# Editing a minibinder against a JAB domain-containing protein

The target is a JAB domain-containing protein from Betaproteobacteria.

Target sequence: MNSTTKLLEFRPGVWTALIADLRNRGNGCRESGAFLLGNIVNGIRVAQTWLPYDELDPLSLNYEYIRLRSEAFSKLWEICEQHHMQVVADVHTHPRGPGQSPSDRANPMIGLAGHMALIIPRFAQGNVTPADVSVNVYLGAKRWESHFGQQAVVLIKLPSGEI

Starting binder sequence: MKEELKEGLKDKEFRKKAVEAMMEIFGEEGMDEQEAASLLFMLATSDQFFEDYDKIVKEKAKESKDGKLSEDKVKLLLEKVVVKAFEEQ

Co-folded model of the target and the binder:
Amino acid sequence: MNSTTKLLEFRPGVWTALIADLRNRGNGCRESGAFLLGNIVNGIRVAQTWLPYDELDPLSLNYEYIRLRSEAFSKLWEICEQHHMQVVADVHTHPRGPGQSPSDRANPMIGLAGHMALIIPRFAQGNVTPADVSVNVYLGAKRWESHFGQQAVVLIKLPSGEI
Amino acid sequence: MKEELKEGLKDKEFRKKAVEAMMEIFGEEGMDEQEAASLLFMLATSDQFFEDYDKIVKEKAKESKDGKLSEDKVKLLLEKVVVKAFEEQ
């Protein structure tokens, strides 16, 4: 038994810039999202940058849910190979609260057990901190372990002083 | 056959054909384009290919409605995906 750690660490500046980018792309009225890219180091998922879904697939963002075509994954692969990175998590925004919808639970962006998906409330408006988001760990077979509030805070590591 | 899948996934054209084959062969199980592409992408970039392959087999068998797919059947279907992805001449 060797499990992937549930800790997701952000390199300096990444959290702040990610939240701002998702906010801008959502324009206060639509969901936006991204893959978090980086590496797994000693079992810790380290996010070095992100890749917005609408840069991978301009049709990915819609009113009710986010979907990517296979061409988007081919592009994602090329980017990951070029930069020696892998997908360490995904993230998307919701209009109001950070809970997964039935559609989110049924349609993981990455359907492999151990994957982490973050949901950011309020279209990423305002001052978003780890306490505001959910961290959802995929368990396989459409099952999820969801963490909110302080439970989410202990799973997200930001550099000292980032927020 | 999983060794052949691992090697084939290094090739962009094979990946494209493999996504198509996944959708066709697993179509009755409701596999759409995103699921097929994301699973093959994760396998292709995995540091633990064989462990992740086994996870996918177990997950697909567990998700099977009415228990129609055993783990052995899922493995057989994945082998068919590999054969079909290589047969594009």

Every structure and binding outcome described here is a computed prediction rather than a measurement.

## Q34→V

Q: What happens when Q34, in helix 3 of the starting binder, becomes valine?

A: Q34→V is predicted to weaken binding greatly, so the starting design remains the parent, the best design so far. Q34 hydrogen-bonds to the backbone of target L68 and lies against F73 and M109. The mutant cannot be placed reliably on the target, perhaps because valine's short, nonpolar side chain cannot supply that bond.

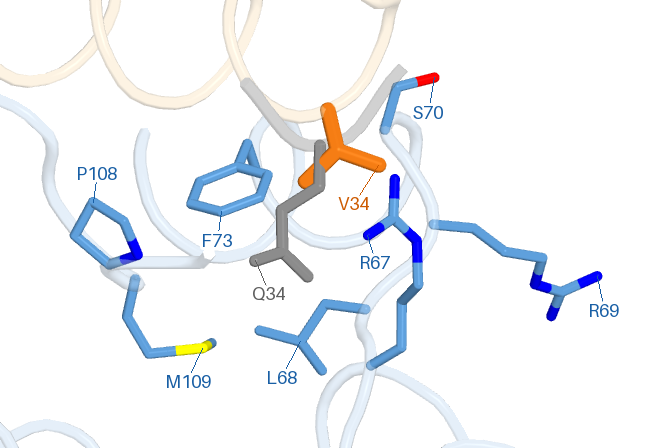
Q34→V near target L68, F73 and M109, with the old side chain in gray, the new one in orange and target residues in blue. These views use one predicted model apiece and draw its polar contacts as dashes; the description keeps to bonds found in a majority of the models.

## V19→T/E59→S/E63→Y

Q: How does the binder respond to three new hydroxyl-bearing side chains?

A: V19→T/E59→S/E63→Y scores far below the parent. In the parent, V19 touches target S70, E59 hydrogen-bonds to the backbone of target A113 and touches G140, and E63 meets target A141. No dependable binding mode emerges for the mutant, and no single edit can be blamed.

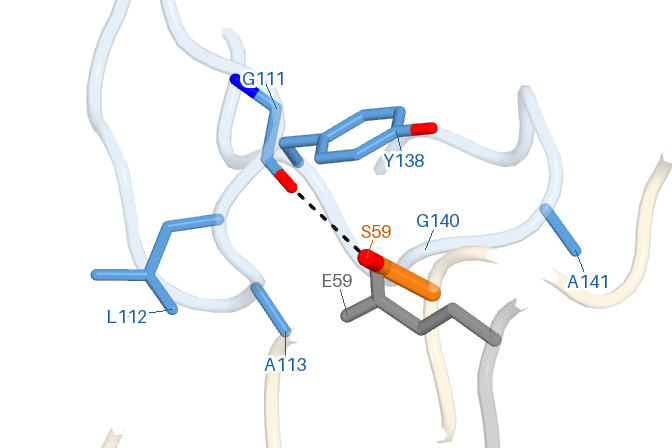
E59→S beside target A113, G140 and A141.

## Q34→E

Q: What is the effect of glutamate, similar to glutamine in shape, at binder position 34?

A: The predicted effect of Q34→E is strongly negative, and the binder's placement becomes uncertain. Glutamate is charged and lacks the amide NH₂ that can donate a hydrogen bond to the backbone of target L68. Together with the valine result, this suggests that the amide itself matters.

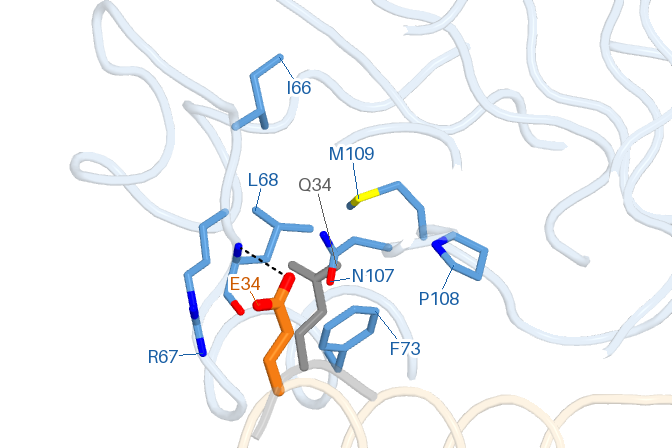
Q34→E with target L68, F73 and M109.

## E59→Y

Q: How does tyrosine fare at position 59, in binder helix 4?

A: E59→Y scores about level with the parent and is not kept. The hydrogen bond to the backbone of target A113 disappears, while the ring rests against A113 and G140. The added packing may offset the lost bond.

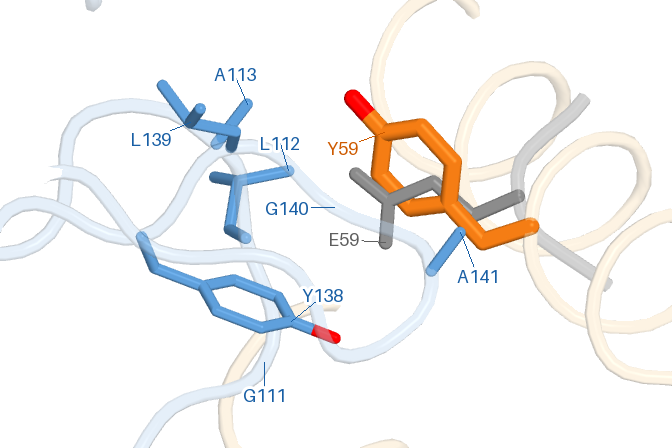
E59→Y alongside target A113, Y138 and G140.

## F41→W

Q: What does a larger ring do at position 41, in binder helix 3?

A: F41→W is predicted to impair binding severely. F41 sits in a hydrophobic pocket formed by target F73, L76, W77, V87 and I110. The mutant yields no trustworthy complex, possibly because tryptophan is the wrong shape for this pocket.

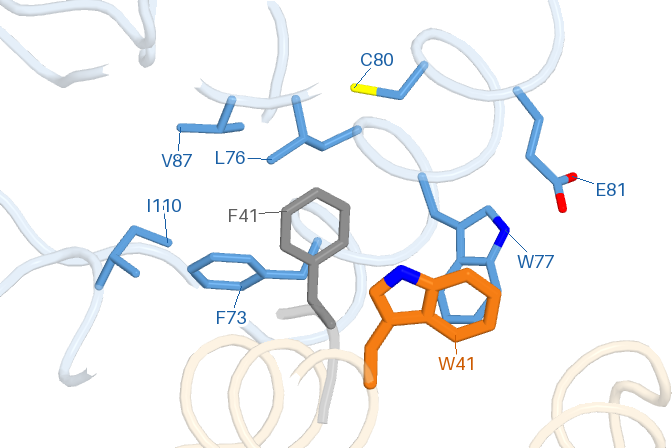
F41→W laid onto the parent's pose, among target F73, L76, W77, V87 and I110.

## E33→F

Q: What if the binder's acidic E33 becomes aromatic?

A: With E33→F, the mutant is predicted to bind far worse. E33, in helix 3, lies against target R69 and S70 and hydrogen-bonds to both the backbone and side chain of S70. A phenyl ring cannot make these bonds, which may explain why the mutant finds no clear position.

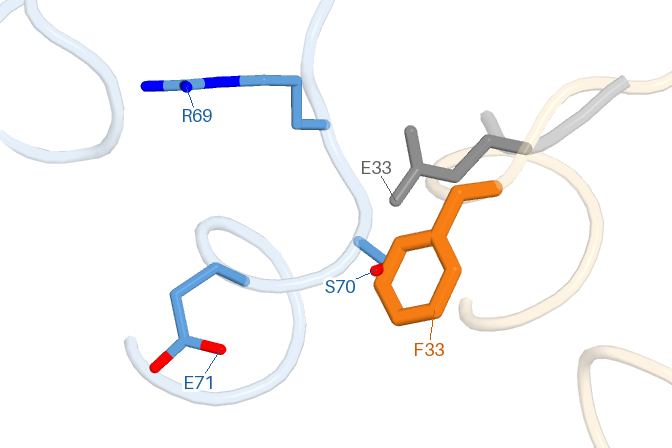
E33→F superimposed on the parent's pose, near target R69, S70 and E71.

## R15→V/F41→Q/A44→K

Q: What follows from editing three binder residues around target W77?

A: R15→V/F41→Q/A44→K is predicted to weaken binding sharply. All three original residues touch target W77, but the mutant's contacts cannot be assigned reliably. Polar glutamine may suit the hydrophobic pocket poorly, and lysine may crowd W77, although the effects cannot be separated.

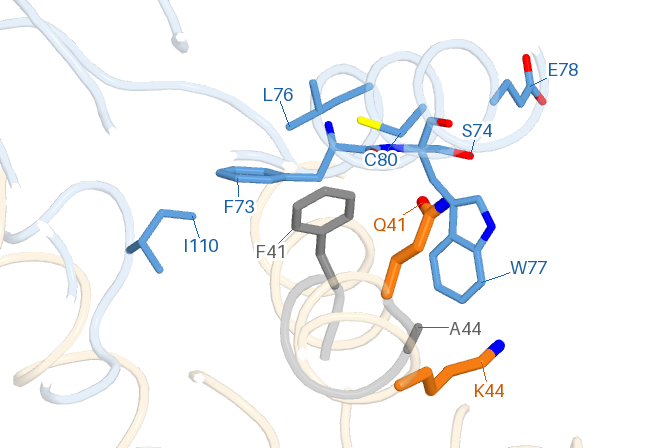
F41→Q and A44→K laid onto the parent's pose, with target F73, L76 and W77.

## E59→L

Q: How does leucine compare with glutamate at binder position 59?

A: E59→L scores below the parent. Leucine still touches target G140 but loses the bond to A113, while binder E63 gains a hydrogen bond to the backbone of target A141. Unlike tyrosine, leucine offers no packing against A113 in exchange, which could account for the difference.

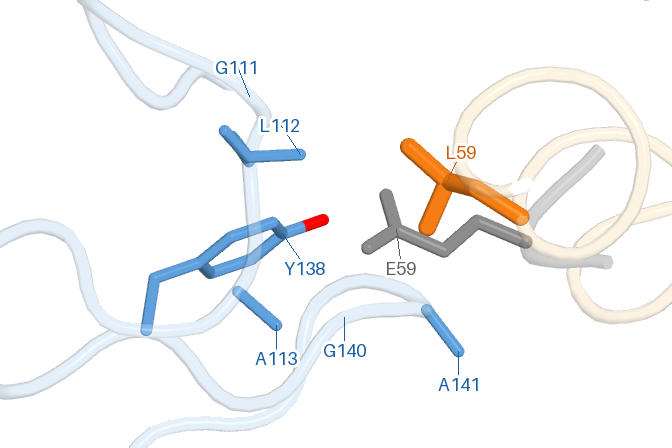
E59→L near target A113, G140 and A141.

## E59→Q

Q: And what about glutamine at the same position?

A: E59→Q is predicted to strengthen binding greatly, and this mutant becomes the parent. Glutamate bonded to the backbone of target A113; glutamine hydrogen-bonds to the backbones of both G111 and A113 and nestles against L112 and A113. An amide can donate as well as accept hydrogen bonds, which probably suits this loop's exposed backbone.

Elsewhere, binder L9 gains contact with target W77, binder R15 forms a salt bridge with target E81, and binder Q34 bonds to the backbone of target P108.

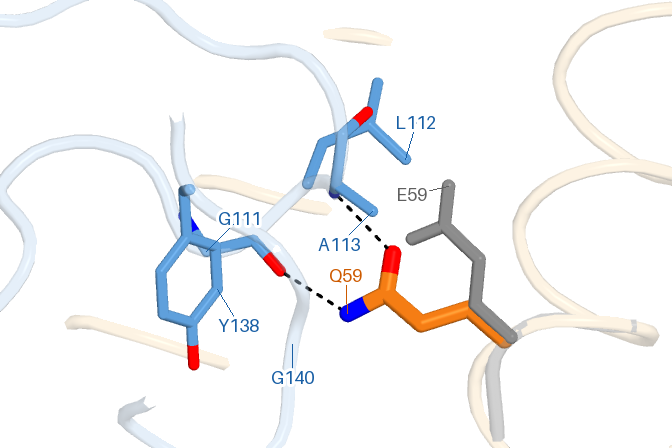
E59→Q with target G111, L112 and A113, the old binder laid onto the new pose.

## L9→H/R15→Q/S38→A

Q: What comes of one edit in each of the binder's first three helices?

A: L9→H/R15→Q/S38→A scores far below the new parent. H9 keeps leucine's contact with target W77 and adds E81. Q15 stays against target W77 but trades the E81 salt bridge for a hydrogen bond to S74. A38 still touches target F73 and I110 but loses serine's bond to the G111 backbone.

Binder L39 also leaves target G111, while binder T45 reaches target W77. The lost polar contacts may outweigh the gains, but no edit is tested alone.

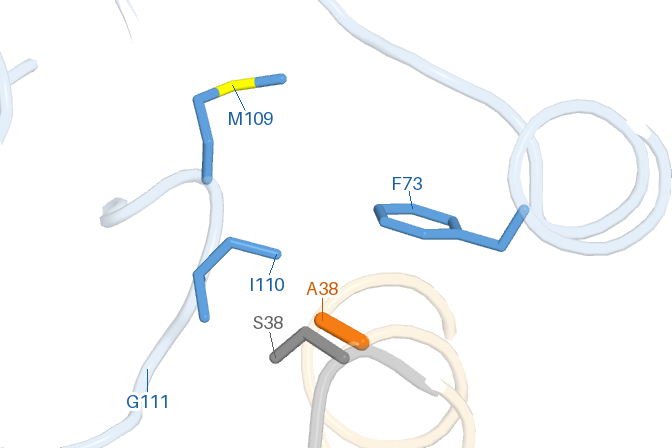
S38→A beside target F73, I110 and G111.

## Q59→F

Q: How does phenylalanine do in place of the binder's Q59?

A: Q59→F is predicted to impair binding heavily. The bonds to the backbones of target G111 and A113 vanish, and the ring only grazes G140 and A141. Binder L9 and L39 lose target W77 and G111 respectively, though binder V19 gains target S70. The result again points to the value of the amide.

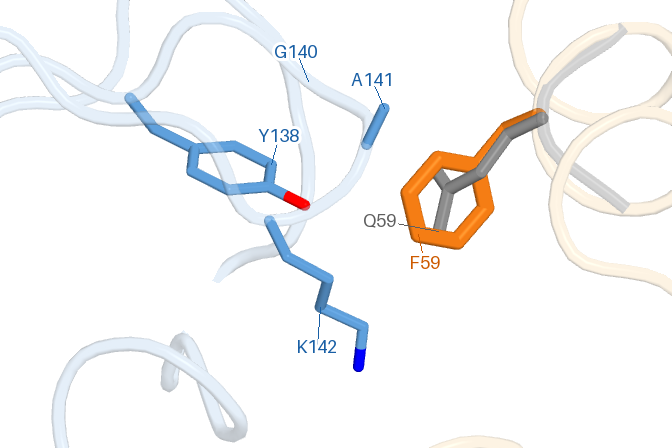
Q59→F near target G140 and A141, the old binder laid onto the new pose.

## S38→Y/L39→T/F41→W

Q: What happens when three neighbours in binder helix 3 change together?

A: For S38→Y/L39→T/F41→W, the predicted effect is strongly negative. In the parent, S38 bonds to target G111, L39 touches target G111 and L112, and F41 fills the pocket. The mutant has no well-defined placement. F41→W was damaging alone in the earlier parent and may be enough to explain this.

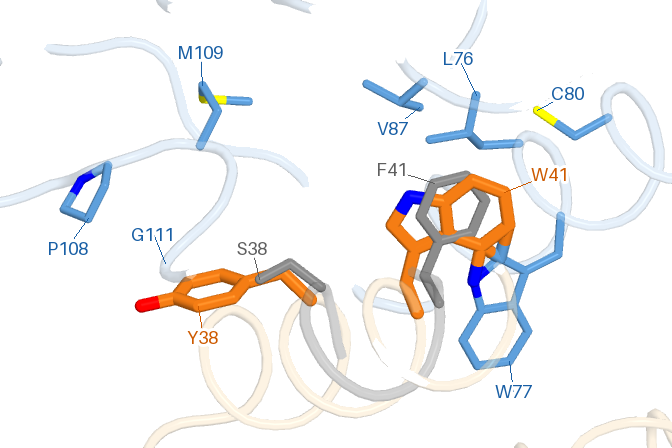
F41→W and S38→Y with target L76, W77, M109 and G111.

## R15→V/F41→Y/Q59→F

Q: What results from tyrosine at binder position 41, combined with edits at 15 and 59?

A: The R15→V/F41→Y/Q59→F mutant is predicted to bind much worse, and its contacts are unresolved. It removes the side chains that pair with target E81 and bond to G111 and A113, and adds a hydroxyl to the pocket-filling ring. Since Q59→F is costly by itself, tyrosine's own effect is unknown.

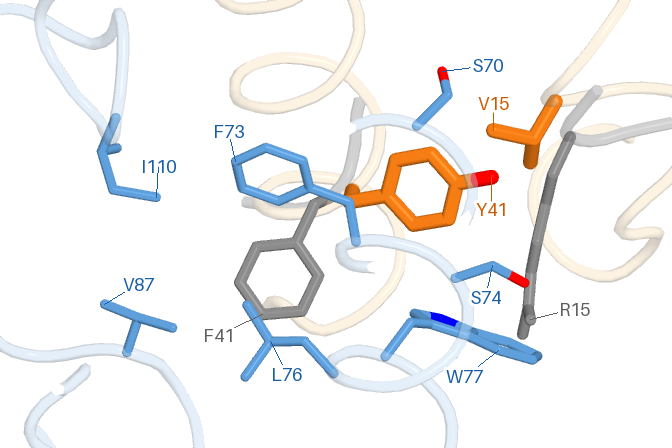
F41→Y and R15→V with target F73, L76 and W77.

## F50→S

Q: What does serine do at position 50, in binder helix 4?

A: F50→S is predicted to improve binding and is carried forward alongside Q59. Neither side chain makes lasting contact with the target, so the contacts do not explain the gain.

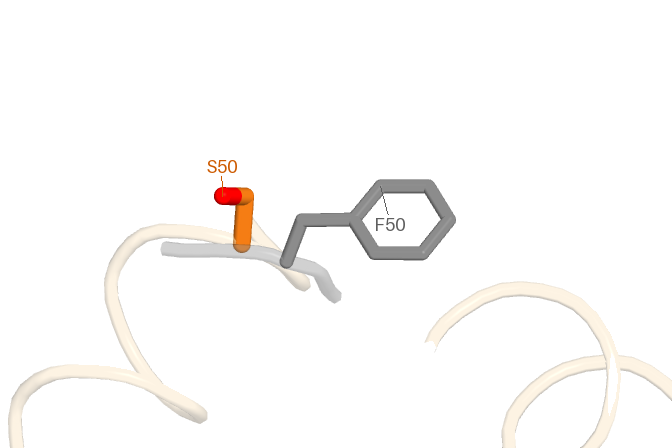
F50→S, with no target residue near enough to draw.

## A44→G/Q48→D/D52→I

Q: How does the binder fare with edits in helix 3, helix 4 and the loop between them?

A: A44→G/Q48→D/D52→I scores above the parent and replaces it. Position 44 only brushes target W77 before and after, and position 48 has no persistent target contact. I52 rests against target L112, where D52 had no stable contact in the parent. This hydrophobic pairing is a plausible contributor, but no mutant isolates it.

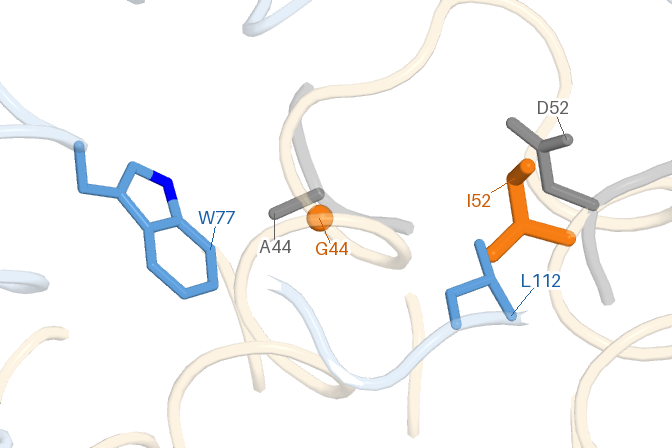
D52→I and A44→G with target L112 and W77.

## The resulting design

The best design overall carries A44→G/Q48→D/F50→S/D52→I/E59→Q and is predicted to bind far better than the start, with a confidently modelled interface.

Final binder sequence: MKEELKEGLKDKEFRKKAVEAMMEIFGEEGMDEQEAASLLFMLGTSDDFSEIYDKIVKQKAKESKDGKLSEDKVKLLLEKVVVKAFEEQ

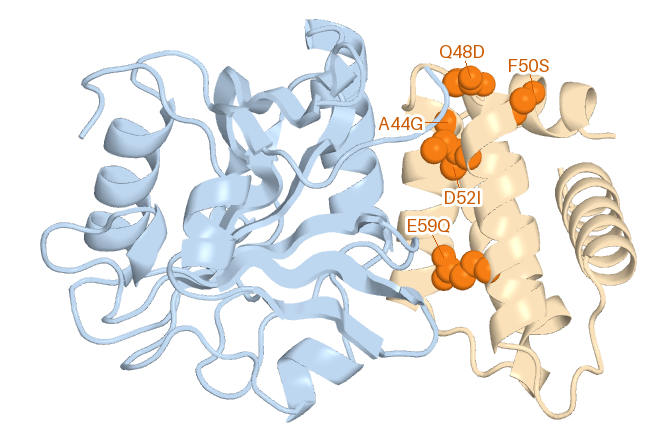
The final complex, with the target in pale blue, the binder in pale orange and side chains that differ from the start as orange spheres.

## What this target wants from a binder

The predictions favor a hydrophobic centre flanked by hydrogen bonds to the target's backbone. Binder helix 3 carries most of the interface. It calls for phenylalanine at 41, among target F73, L76, W77, C80 and V87; glutamate at 33, bonding to target S70; and glutamine at 34, bonding to target L68 and P108. In helix 4, glutamine is the best residue tried at 59, where it bonds to target G111 and A113.

With less direct support, the models favor serine at binder position 38 and nonpolar side chains at 39, 42 and 52, along the target loop from I110 to L112. Binder L9, R15 and T45 cover target W77, and binder K12 pairs with target E78.

The predictions argue against removing the amides at binder positions 34 and 59, putting a nonpolar ring at 33, or enlarging 41 to tryptophan.